# Mutational analysis of a nanobody designed against HypA

The target was the hydrogenase maturation factor HypA from Fastidiosibacteraceae: MHEFSLCQSVITIVLDKAKSMGYEAQAVRQIELGVGQLAGVDIESMRFWFPVAAKDTPLVQSILNIAIKPAWAHCLTCTHDYQLSRFYDACPKCQSHDKEILTGQDMLVEKIEFVTSE

The starting binder was a nanobody: QVQLVESGGGVVQPGRSLRLSCAASGSIFGIIEMGWYRQAPGKQRELVASIIIGTGSTNYADSVKGRFTISRDNSKNTMYLQMNSLKPEDTAVYYCYAKKGYRLATGLTIIVEYWGQGTQVTVSS

Predicted starting complex, target first:
Amino acid sequence: MHEFSLCQSVITIVLDKAKSMGYEAQAVRQIELGVGQLAGVDIESMRFWFPVAAKDTPLVQSILNIAIKPAWAHCLTCTHDYQLSRFYDACPKCQSHDKEILTGQDMLVEKIEFVTSE
Amino acid sequence: QVQLVESGGGVVQPGRSLRLSCAASGSIFGIIEMGWYRQAPGKQRELVASIIIGTGSTNYADSVKGRFTISRDNSKNTMYLQMNSLKPEDTAVYYCYAKKGYRLATGLTIIVEYWGQGTQVTVSS
Repeated sequence: MHEFSLCQSVITIVLDKAKSMGYEAQAVRQIELGVGQLAGVDIESMRFWFPVAAKDTPLVQSILNIAIKPAWAHCLTCTHDYQLSRFYDACPKCQSHDKEILTGQDMLVEKIEFVTSE
Repeated sequence: QVQLVESGGGVVQPGRSLRLSCAASGSIFGIIEMGWYRQAPGKQRELVASIIIGTGSTNYADSVKGRFTISRDNSKNTMYLQMNSLKPEDTAVYYCYAKKGYRLATGLTIIVEYWGQGTQVTVSS
């Protein structure tokens, strides 16, 4: 249950972020989580485990929305920036595998939506 | 939690300079990137400049290359944007941001962005 642990980490981080923004934890309605194409995360498993992980936390009623974020690389041979879906995809311009991954290996807490009480 | 406070905005004539500051405080351990976005009325927020904390590597929007310089003072936890040769097109609210990375035992990093409240820069003749 690696995605369960990951959900617990996301919950902890969201609670810390909400506090830094001056909101009560139970005011969190929705979390927009960007997951990099190359992050190695099972999205459906995260969707399944999130309500289980949130059950005994202030986020129990919050909704997790996940968007897959494309990965981008910089070709070190011809300097072309290109989108890739697998780590070993070659530069489409020169077919080199020599690259620097620019984005797409991480997860991002992109947005937290809050309710105002009433 | 991370707090970011911008300063140094104002009204200036074209061709003049401003220096923006962004002071970071709070739980600042683990910040991996800082930078500036700007938003002009009716436009989308756009990246202006960024700096990677570990390497010092910088990135600039094409519209500001050669005119703007981002820098950081580690001892003061303060980032700067030196804006030279200002143009009316640079008129915007400038937002400081920081990316904090939470590295998990698996090696995956969860990134959270923190933002300042913005500082107005107006370039008018």

Residues were numbered sequentially along each chain, without an antibody numbering scheme. Nothing was measured in the laboratory: every structure and outcome came from computational prediction.

The starting site comprised a target helix, running past Leu6, Ser9, Ile13, Lys17 and Ser20, a strand containing Met107 to Val109, and the loop residues Ala39 and Asp106. The binder's CDR3 lay against the helix and paired with the strand through backbone hydrogen bonds. Each design was compared with the current lead, initially the starting nanobody.

## 1. Leucine 104 to asparagine

Binder Leu104, in CDR3, rested against target Ser9. Mutating it to asparagine was predicted to be binding-neutral, and the lead was unchanged. The new amide hydrogen-bonded to target Ser5 and Ser9 and touched Leu6, while binder Leu108 lost contact with target Asp106. Polar bonds to this serine-bearing surface may have compensated for the leucine's packing.

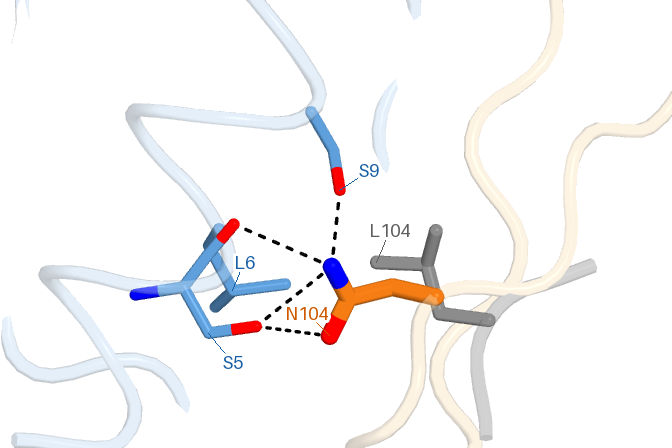
Leucine 104 to asparagine beside target Ser5, Leu6 and Ser9, with the old side chain gray, the new one orange and target residues blue. Only one of the repeated predictions is pictured each time, with dashes for its possible hydrogen bonds; the text follows the consensus of the predictions, so the two can differ.

## 2. Tyrosine 114 to phenylalanine

Binder Tyr114, late in CDR3, lay against target Lys17. For the phenylalanine variant, predicted affinity stayed level with the current lead, which was retained. The ring still met Lys17, suggesting that the hydroxyl contributed little.

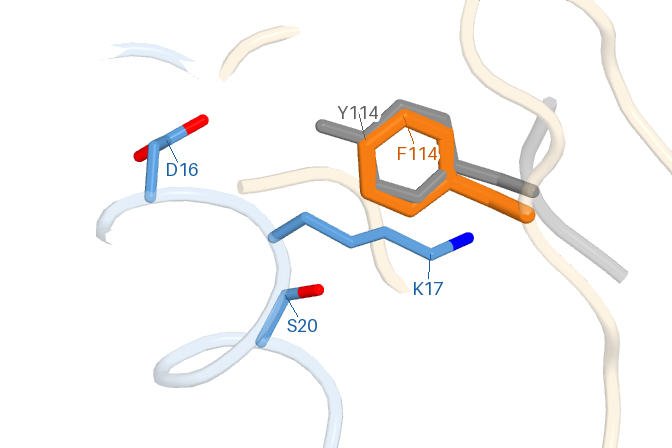
Tyrosine 114 to phenylalanine, with target Asp16, Lys17 and Ser20.

## 3. Leucine 108 to aspartate

Binder Leu108, in CDR3, contacted target Leu6, Ala39, Asp106 and Met107. With aspartate there, modelled affinity was sharply lowered, and the mutation was discarded. No reliable pose emerged. A carboxylate would probably have paid heavily to shed water among nonpolar groups, and Asp106 may have repelled it.

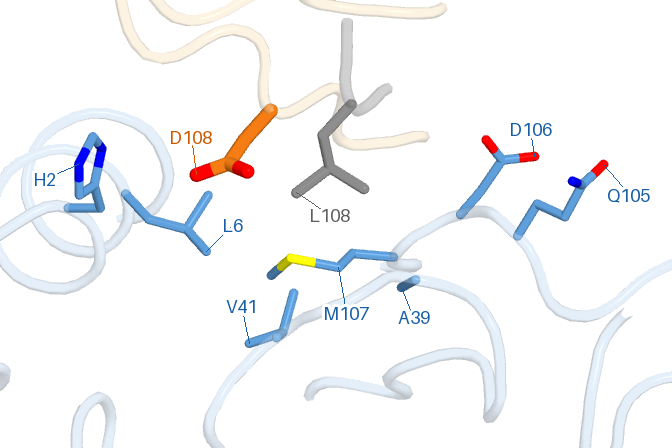
Leucine 108 to aspartate, superimposed on the earlier pose, with target Leu6, Ala39, Asp106 and Met107.

## 4. Tyrosine 114 to leucine

This design replaced binder Tyr114, the neighbor of target Lys17, with leucine. Binding was expected to persist unchanged, and the lead stood. Leucine made no consistent contact with the target, so the ring's contact with Lys17 appeared dispensable.

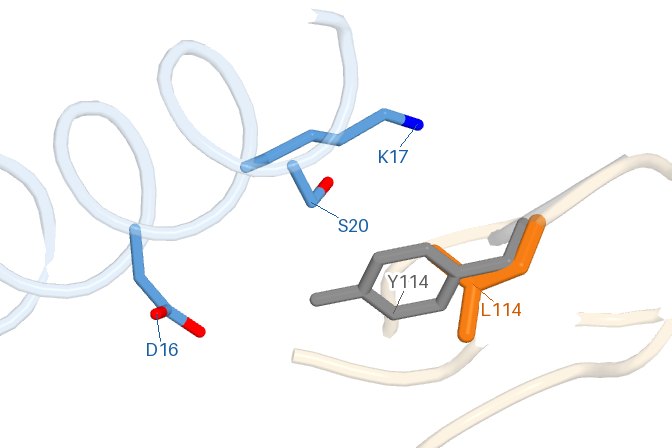
Tyrosine 114 to leucine, with target Asp16, Lys17 and Ser20.

## 5. Valine 112 to alanine

Binder Val112, in CDR3, sat against target Lys17 and Val109. Shortening it to alanine was computed to leave binding about the same, and was not carried forward. Alanine only grazed target Ile13, Lys17, Leu108 and Val109. Elsewhere, binder Gln1 gained a backbone hydrogen bond to target Asp16, and binder Tyr114 reached target Ser20, perhaps offsetting the lost packing.

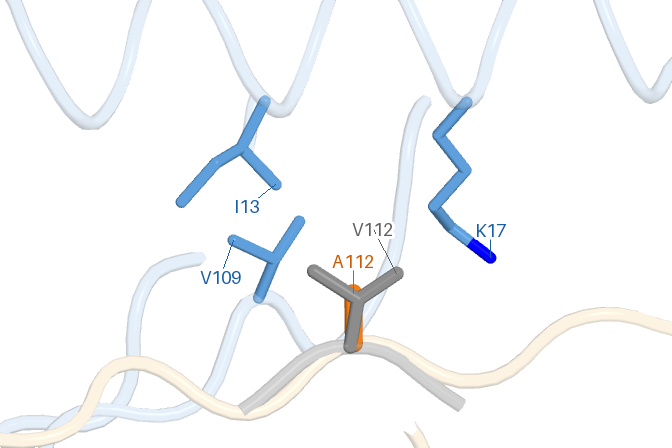
Valine 112 to alanine, with target Ile13, Lys17 and Val109.

## 6. Isoleucine 110 to asparagine

Binder Ile110, in CDR3, contacted target Ile13 and Met107, bridging helix and strand. For the asparagine variant, predicted affinity fell steeply, and the lead was kept. The complex could not be modelled with confidence. This hydrophobic seam probably offered an amide few hydrogen-bond partners to replace water.

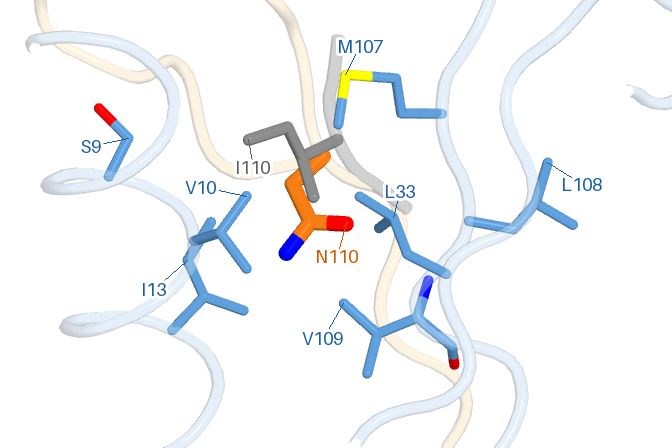
Isoleucine 110 to asparagine, superimposed on the earlier pose, with target Val10, Ile13 and Met107.

## 7. Leucine 108 to arginine, isoleucine 111 to threonine and tyrosine 114 to phenylalanine

Three CDR3 mutations were combined. Binder Leu108 had occupied the patch around target Leu6 and Met107, and binder Tyr114 had touched target Lys17. Binder Ile111 had lain against target Asp106 and Leu108, its backbone bonded to Met107 and Val109.

Relative to the current lead, modelled affinity was greatly lowered, and the set was dropped. No dependable pose was found. Phenylalanine had been neutral alone, which pointed toward the other two mutations. A charge at position 108 was a plausible cause, as with aspartate, but arginine and threonine were not tested separately.

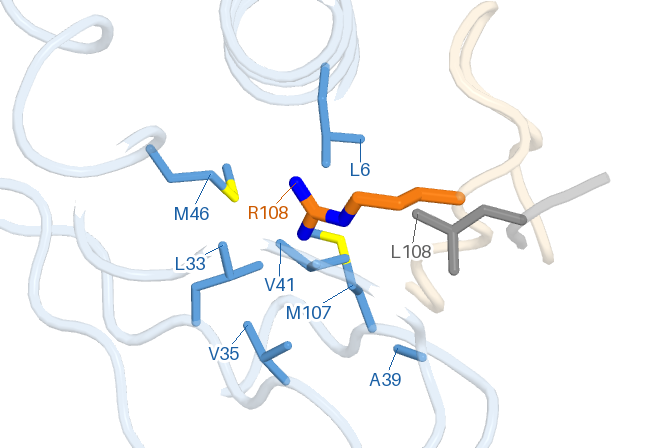
Leucine 108 to arginine, superimposed on the earlier pose, with target Leu6, Ala39, Val41 and Met107.

## 8. Isoleucine 52 to arginine

Binder Ile52, in CDR2, had no consistent contact with the target. With arginine in its place, binding was expected to remain as before, and the lead did not change. Arginine also stayed clear of the target, which probably explained the indifference.

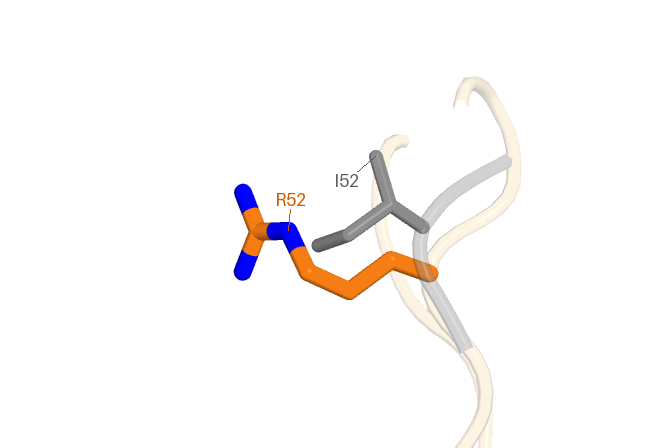
Isoleucine 52 to arginine, with no target residue close enough to be drawn.

## 9. Leucine 108 to isoleucine

Binder Leu108, against target Leu6, Ala39, Asp106 and Met107, was exchanged for its isomer. The mutation was predicted neither to help nor to hinder binding, and was not adopted. Isoleucine retained only the Leu6 and Met107 contacts, while binder Ile110 gained one with target Val10. Hydrophobic character seemed to matter more here than exact shape.

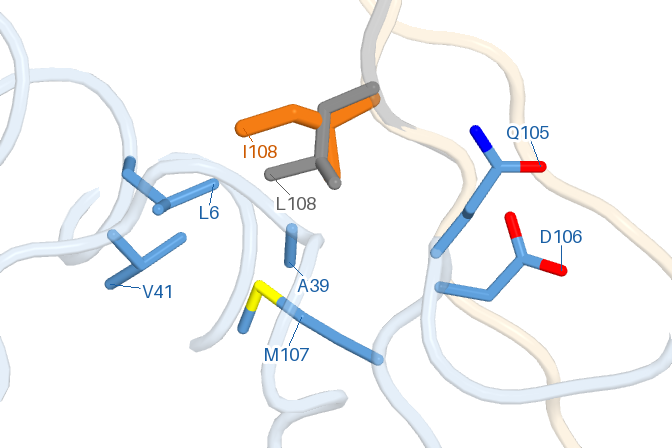
Leucine 108 to isoleucine, with target Leu6, Ala39, Asp106 and Met107.

## 10. Tyrosine 102 to valine

Binder Tyr102, in CDR3, leaned on target Ile13. For the valine variant, computed affinity fell far below that of the current lead, which was kept. No trustworthy pose was obtained. Valine may have been too short to cover Ile13, or the ring may have supported the loop's own shape.

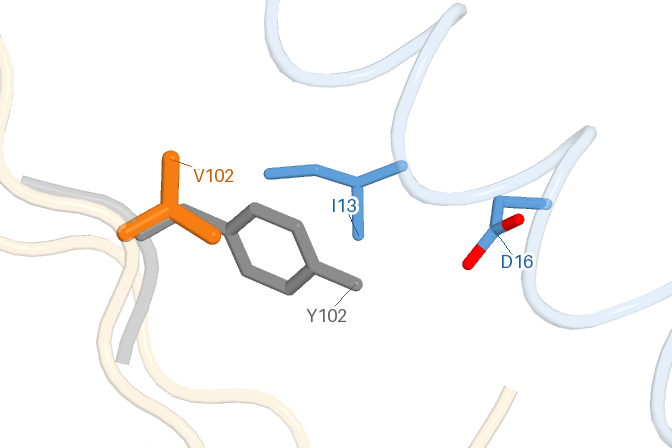
Tyrosine 102 to valine, with target Ile13 and Asp16.

## 11. Glutamate 113 to proline

Binder Glu113, in CDR3, hydrogen-bonded through its backbone to target Lys17. With proline there, modelled affinity was raised, and this design became the current lead. The same bond remained, so the contacts did not explain the gain. Proline restricts backbone rotation and may have held the loop in its bound shape.

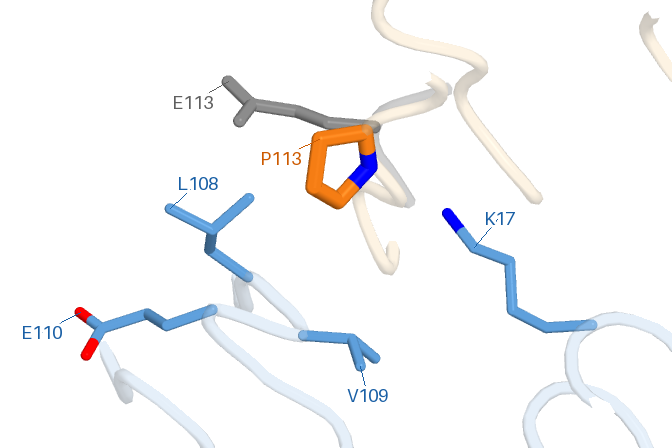
Glutamate 113 to proline, with target Lys17, Leu108, Val109 and Glu110.

## 12. Isoleucine 52 to arginine, lysine 99 to histidine and tyrosine 114 to tryptophan

Neither binder Ile52, in CDR2, nor binder Lys99, in CDR3, regularly touched the target, whereas binder Tyr114 met target Lys17. With all three mutations applied, binding was expected to strengthen, and all were carried into the new lead.

Binder Arg52 and His99 made no lasting target contacts, while Trp114 spanned target Lys17 and Ser20. The larger ring may have added useful surface, and Arg52 had earlier been neutral alone, but the gain could not be assigned to one mutation.

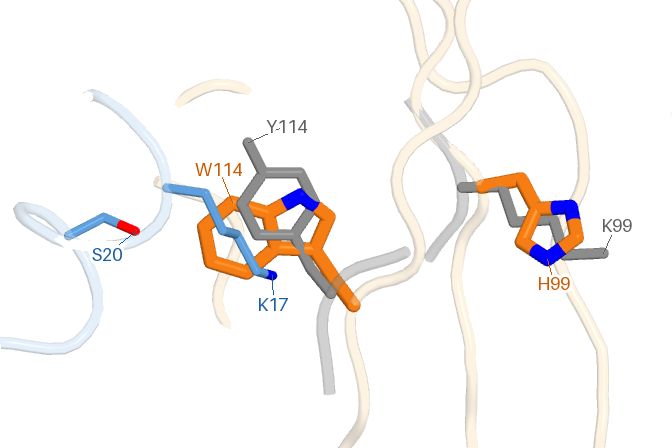
Tyrosine 114 to tryptophan and lysine 99 to histidine, with target Lys17 and Ser20.

## 13. Leucine 104 to aspartate

In the current lead, binder Leu104 still rested on target Ser9. Aspartate was predicted to hinder binding severely and was rejected. No credible pose resulted. Because the similarly sized asparagine had been tolerated in the starting design, the likely problem was a negative charge pressed against the helix.

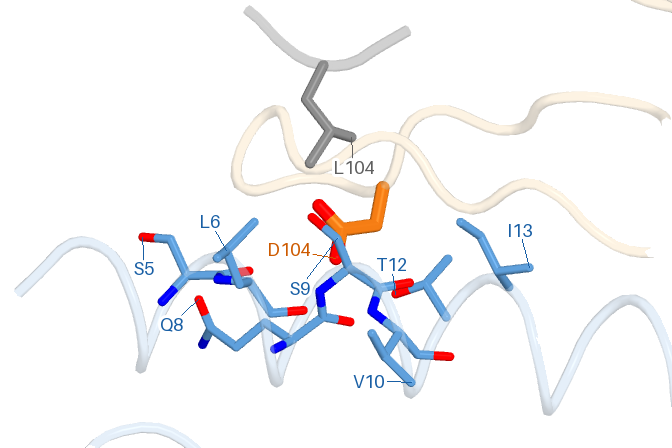
Leucine 104 to aspartate, superimposed on the earlier pose, with target Ser5, Leu6 and Ser9.

## 14. Leucine 104 to glycine

This design removed the side chain of binder Leu104, which lay against target Ser9. Predicted affinity dropped sharply, and the lead stood. Glycine scarcely reached Ser9. Binder Ala105 gained contact with target Ser5, but binder Leu108 lost target Asp106. Glycine offered neither leucine's packing nor asparagine's side-chain hydrogen bonds, and may also have loosened the loop.

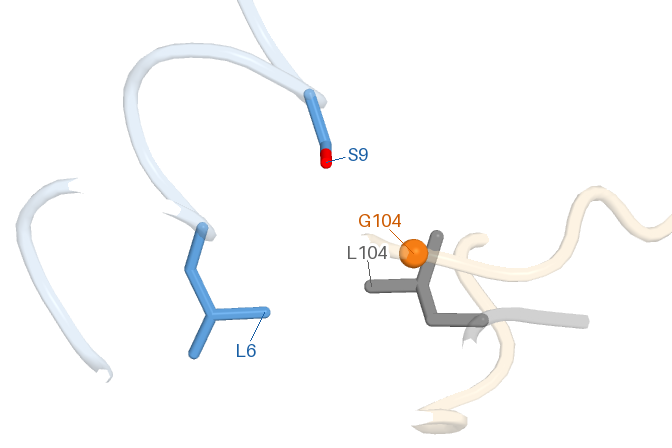
Leucine 104 to glycine, with target Leu6 and Ser9.

## 15. Proline 113 to lysine

Binder Pro113 made its backbone bond to target Lys17 and, in the current lead, also touched target Leu108. With lysine there, modelled affinity was lowered, so proline was retained. The hydrogen bond survived, but the Leu108 contact disappeared. Proline had now outperformed flexible residues of both charges, suggesting that its rigidity and compact packing mattered more than charge.

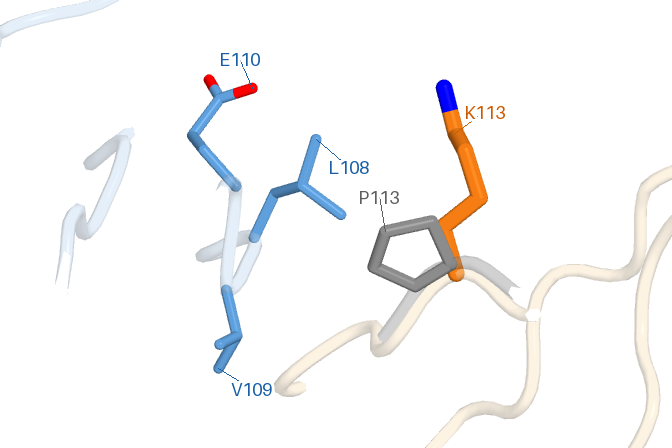
Proline 113 to lysine, with target Leu108, Val109 and Glu110.

## 16. Isoleucine 111 to lysine

Binder Ile111 lay against target Asp106 and Leu108 and paired through its backbone with Met107 and Val109. With lysine substituted, binding was expected to strengthen, and this design became the current lead.

Lysine preserved all these contacts. Elsewhere, binder Ser57 hydrogen-bonded to target Glu100, binder Lys65 formed a salt bridge with target Asp81, and binder His99 met target Leu108. Lysine's aliphatic stem could replace isoleucine's packing, and its charge may have suited nearby Asp106, although no salt bridge appeared between them. The distant gains suggested a small shift in how the nanobody sat.

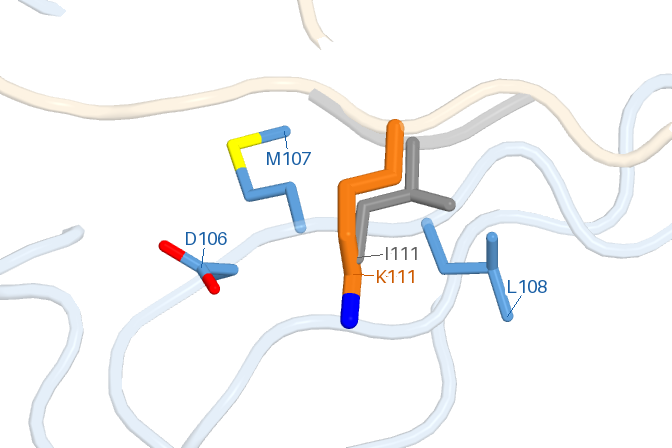
Isoleucine 111 to lysine, with target Asp106, Met107 and Leu108.

## The resulting design

The best design overall was the lead after design 16: QVQLVESGGGVVQPGRSLRLSCAASGSIFGIIEMGWYRQAPGKQRELVASIRIGTGSTNYADSVKGRFTISRDNSKNTMYLQMNSLKPEDTAVYYCYAHKGYRLATGLTIKVPWWGQGTQVTVSS

It carried Arg52, His99, Lys111, Pro113 and Trp114. Its interface was modelled with confidence, and its predicted binding far exceeded that of the starting nanobody, although binder Asp62 lay near the like charge of target Asp81.

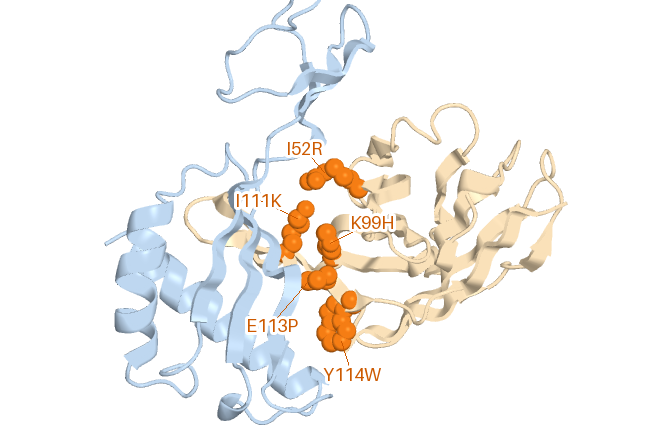
The whole final complex, with the target pale blue, the binder pale orange and side chains that differ from the start as orange spheres.

## What the predictions favored

The predictions favored a CDR3 that paired its backbone, at positions 109 and 111, with target Met107 and Val109, and covered the adjoining helix. Its apparent anchors were leucine or isoleucine at binder position 108, against target Leu6 and Met107; a hydrophobic side chain at 110, between target Ile13 and Met107; and tyrosine at 102, over target Ile13. Binder position 104 called for an uncharged side chain able to pack against or hydrogen-bond to target Ser9.

Proline was preferred at binder position 113 and lysine at 111. Positions 112 and 114 were more permissive, and tryptophan at 114 was favored only as part of a combination. The changes to avoid were charge at 108, a polar side chain at 110, a small residue such as valine at 102, and aspartate or glycine at 104.